# Tuning a helical minibinder against an AraC-type protein

The target is an AraC-type DNA-binding domain-containing protein from Chromatiaceae, and the binder is a 68-residue helical miniprotein. All structures and binding effects here come from computation, not measurement.

Target sequence: MPPHTEERMKQLSSAARTPPYSPAPPPQLNHLPQSRHGTIGAMTARADAIDKHQDRSSRNLAFIDASQAAGAQSWVPIIYRQISPGQFHGRMDIVDFGDLTLVHEQHHQSVNKSGALPPGQCTLSFIDRGHHDARFSQFVIAGEDLAFFQPEQHEFDILMPGGHTNSYARIDQNALIRDLHILDAALADRLGASRSLQSLGTVGKARLERVMHQILTVGKAPGTGRGGADPAGLHAILKEQILLAITASGPWHSGDAPYLHGRRRAWRTARAAREFMEDCLNRGITPGMVDLCAHLHVSERTLRYVFNEQMGCPPATYLRRLRLNGARAELLDPGAATTSVTAVATRWGFLQMGHFSRDYRALFHEKPSLTLARALSV

Starting design: MTKEQFESYLRELKKVLEARKNGDMDDDLARFMIEDIIEELEDYVPDFKDDGEIIELFNELVEEFKNS

Co-folded model of the target and the binder:
Amino acid sequence: MPPHTEERMKQLSSAARTPPYSPAPPPQLNHLPQSRHGTIGAMTARADAIDKHQDRSSRNLAFIDASQAAGAQSWVPIIYRQISPGQFHGRMDIVDFGDLTLVHEQHHQSVNKSGALPPGQCTLSFIDRGHHDARFSQFVIAGEDLAFFQPEQHEFDILMPGGHTNSYARIDQNALIRDLHILDAALADRLGASRSLQSLGTVGKARLERVMHQILTVGKAPGTGRGGADPAGLHAILKEQILLAITASGPWHSGDAPYLHGRRRAWRTARAAREFMEDCLNRGITPGMVDLCAHLHVSERTLRYVFNEQMGCPPATYLRRLRLNGARAELLDPGAATTSVTAVATRWGFLQMGHFSRDYRALFHEKPSLTLARALSV
Amino acid sequence: MTKEQFESYLRELKKVLEARKNGDMDDDLARFMIEDIIEELEDYVPDFKDDGEIIELFNELVEEFKNS
């Protein structure tokens, strides 16, 4: 390594002057009606059970920013980054049964999502077909709706194109594995031991999706808790359909998805590059392409190939989008140090305000000053 | 993975090896792609152990890469 490159790498490792890119902390909520003085609580065991299932179970949210959508998923530390230009519009429907949570999500803009599932929680995830390829970690999802089992502690990276819908069921993993063990002990042992994303075949998927859609639709309709579908019955049906979908898939890595191709090395390289970019940005440093290539031990041509394959854009473009998303997240949640648009832009390494404002508007279709003004008017 | 998918990867691997040998592709990129394809196939080799021809071809291509 040349001496000036070594000095540059030392600078990259030692400086830490900007705040981390992160969403707001998840909320901790009790959705039950509160009565500290017992004035309402007397109507209670059966109605509380019904209210708890229905009242806790349904939220219908709309978002004007990707980080708000990430923050609404309080059970998982997850980061969303807007990748495509446009004003962000997203919706999320959530039905929570306690031991199981359904989420249905749609957004108009492409989003890169990353995080890790906490211990004890797993998901069944469904990504519908759309006009563009989605990516779930090493897998490309093209041409068909696909389902995945995501085990506890799996570190995920998702590229979700705008206009796609995706749904997931969050499930207590130990409980799922115990129930699955009754039906197929070998499969239960394999899934319980795995920390890797598993592709489920297409068998049984359509029926499970239909039940999930029914539950989510009932949660959206007016009067849901008055003469609507029985939530306890729907919960039981959903749990049964989850088990049947998993067991009906057979060997869960040998489904009917002819284009489910892995690119594990490319995916790991893209993830390592993003992590290095984020580490540098958290330290107040904007890395150059030479710095990335040196860190990853790849040529610029290989780095460009990896990013085109995994992120759908060149590495320099992706880095600029990371910085813009970081700046926007700070403008939307201003702290004591957020005194101006200029201060935020400088913290994220933008040296010329005209270029920052132009790039910010190009990505988000909004002036950064408007973003800050809206955040301060709350 | 199906046999057809495994064979598709082998055709891609063979093409990249040939492109590298002929100087038709950047060497660093070619090596990266070859290693990526090999890594994907290695997990599925046991699934095809009764198909001696497909496994023999895989092993030949891996040895060609290691010797180049």

The starting design sits mainly on its second helix. There, Phe32 nestles among target residues including Val298, Tyr305 and Val306, while the binder's Glu35, Glu39, Glu40 and Asp43 form salt bridges with a basic patch made of target Arg264, Arg265 and Arg268. Each design below modifies the best so far, called the template, and is compared with it.

## M1F+E35L

What does M1F+E35L do to binding?

Result: Nothing notable; predicted binding holds steady. Binder position 1 only grazes target His253, as either methionine or phenylalanine. Binder Leu35 gives up the glutamate's salt bridge to target Arg265 but still rests against it, suggesting that the bridge is dispensable. The template stays.

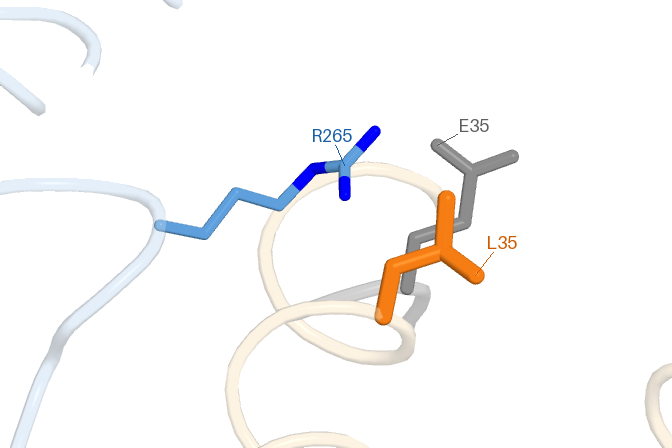
E35L beside target Arg265, with the old side chain gray, the new one orange and the target blue. Throughout, dashed lines are the polar contacts of just the one model drawn; the text goes by what most predictions agree on, which may be fewer bonds.

## M33F+E40S

Which direction does binding move with M33F+E40S?

Result: Sharply downward, in the prediction. In the template, Met33 leans on target Tyr305, and Glu40 holds target Arg264 by both side chain and backbone. The new design cannot be placed reliably, so its contacts cannot show which change does the harm. Both are dropped.

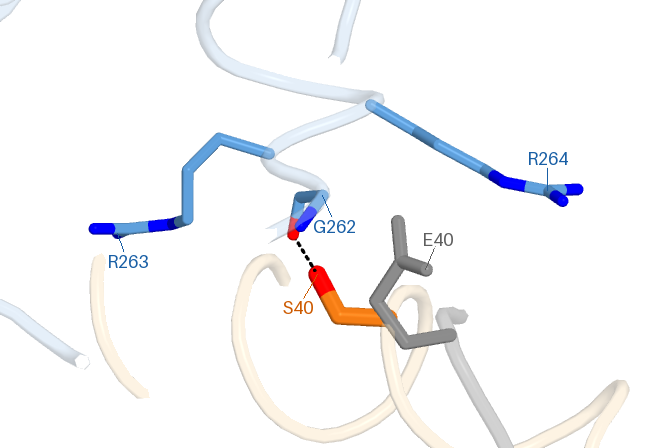
E40S with target Gly262, Arg263 and Arg264.

## E35L+E60R

Is E35L+E60R likely to strengthen binding?

Result: Yes, a gain is predicted, and this becomes the template. Binder Leu35 again lies against target Arg265 without a salt bridge, while position 60, in the binder's third helix, has no lasting contact before or after. The contacts do not explain the gain, and neither change can claim it alone.

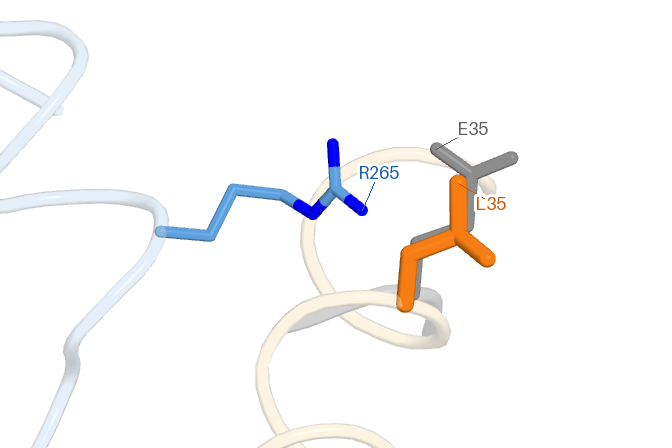
E35L next to target Arg265.

## P46E+K66L

What does P46E+K66L do to binding?

Result: It strengthens predicted binding, and both changes carry forward. Neither old residue engages the target consistently. Now Glu46, in a binder loop, hydrogen-bonds to the backbone of target Met1, and Leu66, in the third helix, settles against target Gln11 and Leu12.

The binder also shifts, bringing its Ile38 onto target Leu12 and its Val45 onto target Thr5. This largely nonpolar contact with the target's N-terminal region plausibly explains the pair's benefit.

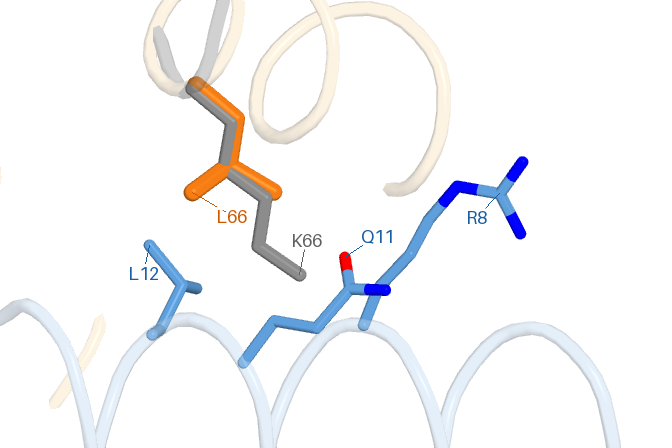
K66L with target Arg8, Gln11 and Leu12, the old binder overlaid on the new pose.

## E42R+D43L

Which direction does binding move with E42R+D43L?

Result: Downward, as modelled, so the template stands. Binder Glu42 touches target Met9, whereas Arg42 finds no stable partner. Binder Leu43 still reaches target Arg264 but cannot form aspartate's salt bridge, and the binder's Glu39 and Glu40 lose hydrogen bonds with that arginine too. A looser hold on it is a likely cause.

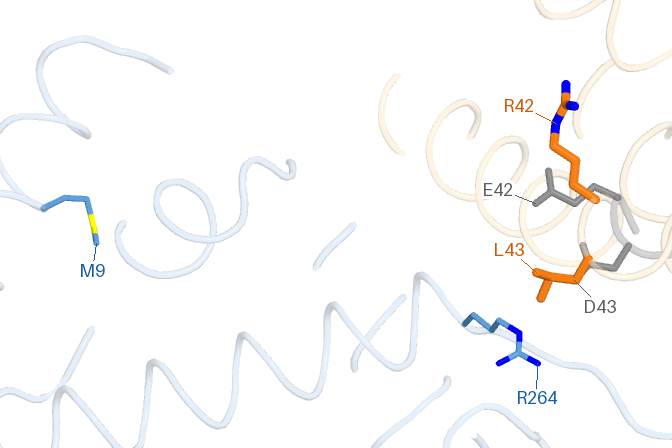
E42R and D43L with target Met9 and Arg264.

## R31E

Is R31E likely to strengthen binding?

Result: No, it is predicted to weaken it greatly. Arg31, in the binder's second helix, sits near the like charge of target Arg17. Glutamate replaces that apparent repulsion with a salt bridge and a backbone hydrogen bond. These attractive contacts leave the loss unexplained, and the template keeps Arg31.

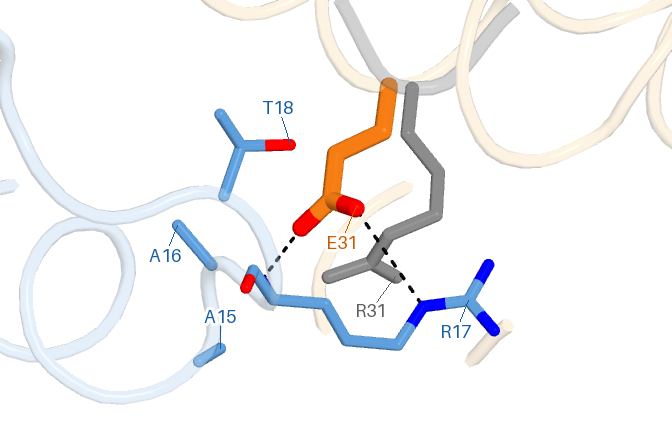
R31E with target Ala15, Ala16, Arg17 and Thr18.

## L35D

What does L35D do to binding?

Result: It weakens computed binding severely and is discarded. Binder Leu35 spans target Ala16 and Arg265, linking the N-terminal region to the basic patch. The shorter, charged aspartate touches only Arg265, without a salt bridge. The binder moves, and its Ile38 leaves target Leu12. In this template, the site seems to need a nonpolar side chain.

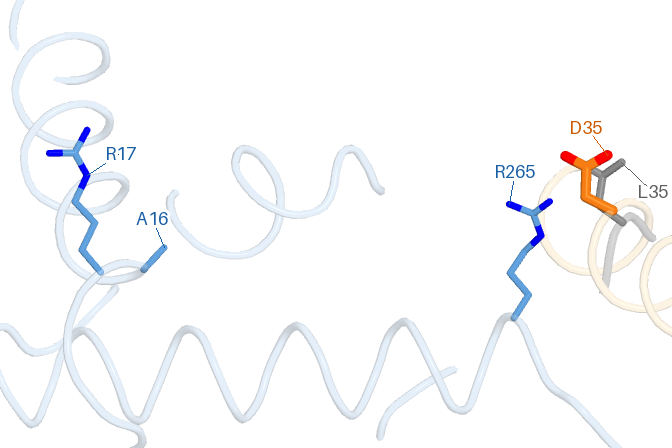
L35D with target Ala16, Arg17 and Arg265.

## E40F+K49L

Which direction does binding move with E40F+K49L?

Result: Steeply downward, by prediction, and neither change is kept. Binder Phe40 retains contact with target Gly262 but loses Arg263 and the polar bonds to Arg264. Binder position 49 switches from target Pro2 to Met1, and the pose shifts. Losing the acid is a plausible cause, though the pair is not separated.

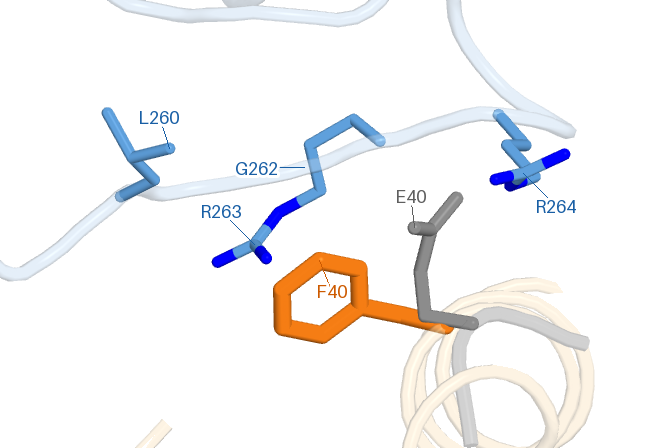
E40F with target Leu260, Gly262, Arg263 and Arg264.

## E39A

Is E39A likely to strengthen binding?

Result: No, weaker binding is expected. Binder Glu39 forms salt bridges with target Arg265 and Arg268. Alanine fits against target Arg264 and Arg265 but offers no charge, and a new hydrogen bond from binder Glu12 to target His261 apparently fails to compensate. Glu39 stays.

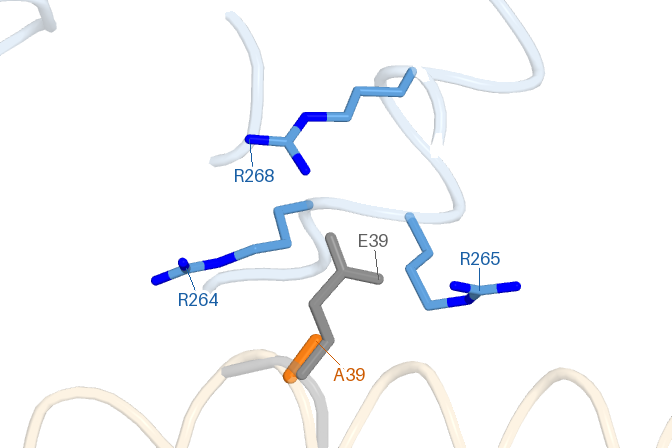
E39A with target Arg264, Arg265 and Arg268.

## D36Q

What does D36Q do to binding?

Result: It strengthens modelled binding and joins the template. Binder Asp36 hydrogen-bonds to the backbone of target Arg264, Arg265 and Ala266. Glutamine keeps only the Ala266 bond but adds one to target Tyr305. Binder Ser8 and Asp26 also gain hydrogen bonds, to target His261 and Ser299 respectively. The longer side chain, able to both donate and accept hydrogen bonds, may span this site better.

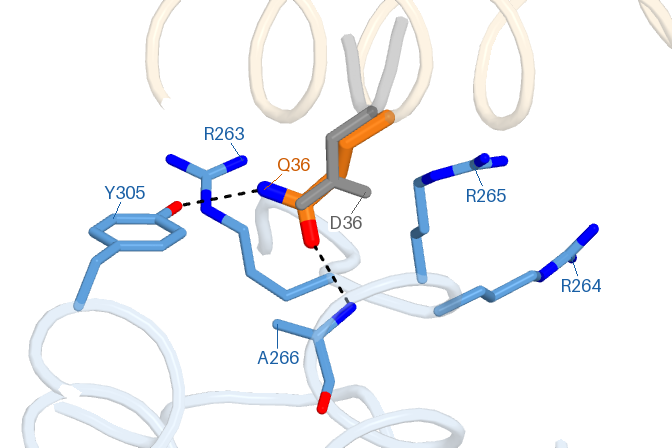
D36Q with target Arg263 through Ala266 and Tyr305.

## E12Q+D26Y

Which direction does binding move with E12Q+D26Y?

Result: Far downward, as computed. The template's Glu12 forms a salt bridge with target Arg263, and its Asp26 hydrogen-bonds to target Ser299 while touching Arg301. Lost charge or tyrosine's bulk could be responsible, but no trustworthy pose emerges to check. The template is unchanged.

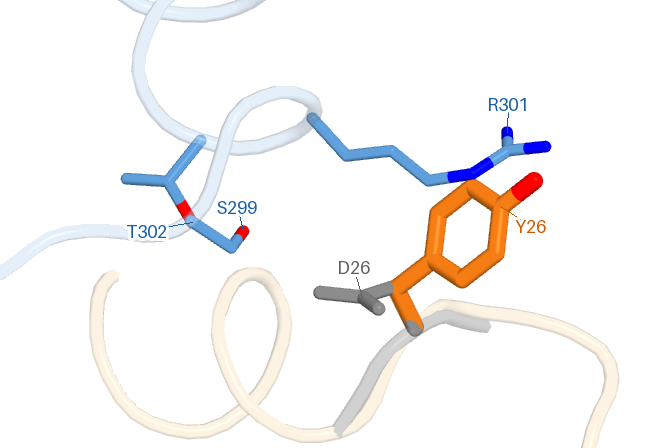
D26Y overlaid on the template's pose, with target Ser299, Arg301 and Thr302.

## F58L

Is F58L likely to strengthen binding?

Result: No, it is predicted to be about neutral, so Phe58 remains. This third-helix residue covers target Thr5 and Met9, whereas leucine meets target Leu12 in a shifted pose. Binder Arg20 and Arg31 pick up target Met1, while binder Leu35 and Glu42 lose target Ala16 and Met9. The exchanges appear to cancel.

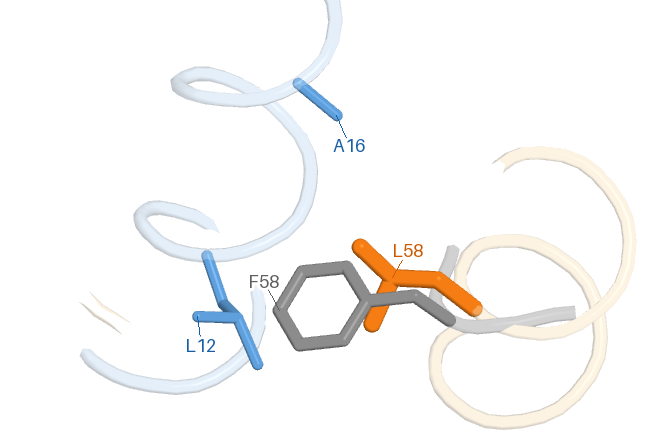
F58L with target Leu12 and Ala16, the old binder overlaid on the new pose.

## Q36E+E40I

What does Q36E+E40I do to binding?

Result: It weakens predicted binding and is set aside. Binder Glu36 keeps glutamine's contacts and adds a salt bridge to target Arg263. Binder Ile40 touches target Gly262 and Arg263 but abandons Arg264, and the binder's Ser8 and Tyr9 lose hydrogen bonds. Suspicion falls on E40I, although this design does not isolate it.

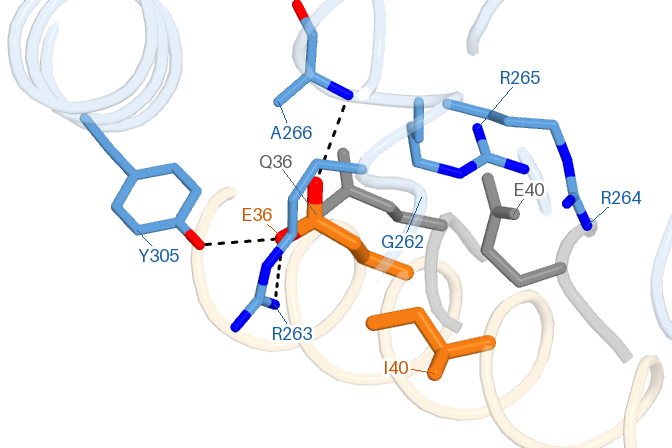
Q36E and E40I with target Gly262 through Ala266 and Tyr305.

## E40T

Which direction does binding move with E40T?

Result: Strongly downward, in the model. Threonine hydrogen-bonds to the backbone of target Gly262 but loses all of glutamate's contacts with Arg264. Binder Ser8 and Tyr9 also let go of target His261. This lone change suggests that glutamate's reach and charge matter, consistent with the paired designs carrying serine, phenylalanine or isoleucine here. Glu40 is retained.

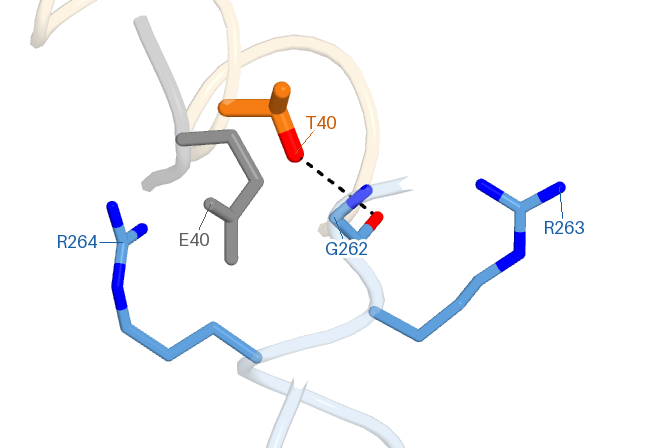
E40T with target Gly262, Arg263 and Arg264.

## F32D+F58H

Is F32D+F58H likely to strengthen binding?

Result: No, a large loss is predicted, and the template stands. No dependable pose is found. Binder Phe32 fills the site around target Val298, Tyr305 and Val306, where burying a small, charged aspartate would probably be costly. Histidine may also disturb binder Phe58's contacts with target Thr5 and Met9, so the blame cannot be divided.

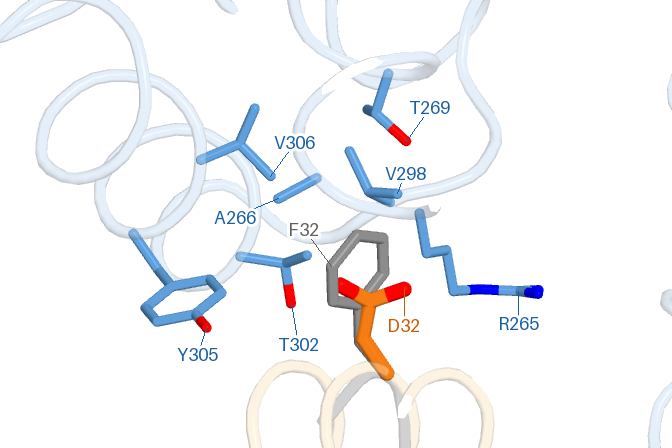
F32D overlaid on the template's pose, with target residues including Val298, Thr302, Tyr305 and Val306.

## The final design

The best design carries E35L+D36Q+P46E+E60R+K66L. It is predicted to bind far better than the start, with a confidently modelled interface.

Final sequence: MTKEQFESYLRELKKVLEARKNGDMDDDLARFMILQIIEELEDYVEDFKDDGEIIELFNRLVEEFLNS

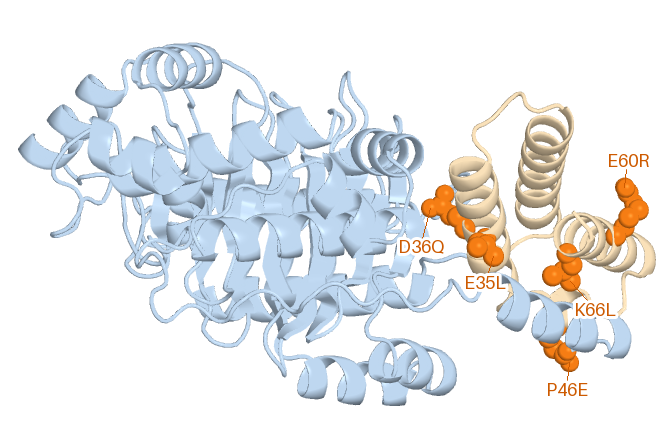
The final complex, with the target pale blue, the binder pale orange and side chains that differ from the start as orange spheres.

## What this target wants

The predictions favor an acidic edge facing target Arg264, Arg265 and Arg268. Single changes support the binder's Glu40 most strongly, then Glu39, while Asp43 has support only from a paired change.

Along the same helix, they favor nonpolar leucine over aspartate at binder position 35, and the longer, polar glutamine over aspartate at 36. Aromatic Phe32 looks like the central anchor, though it is never changed alone. Coverage of the target's N-terminal region also appears useful, with binder Glu46 and Leu66 helping as a pair and position 58 accepting phenylalanine or leucine.

The predictions argue against removing acids from that edge, putting aspartate into nonpolar sites, or combining E12Q with D26Y. They also disfavor glutamate at binder position 31, where a new salt bridge accompanies much weaker computed binding.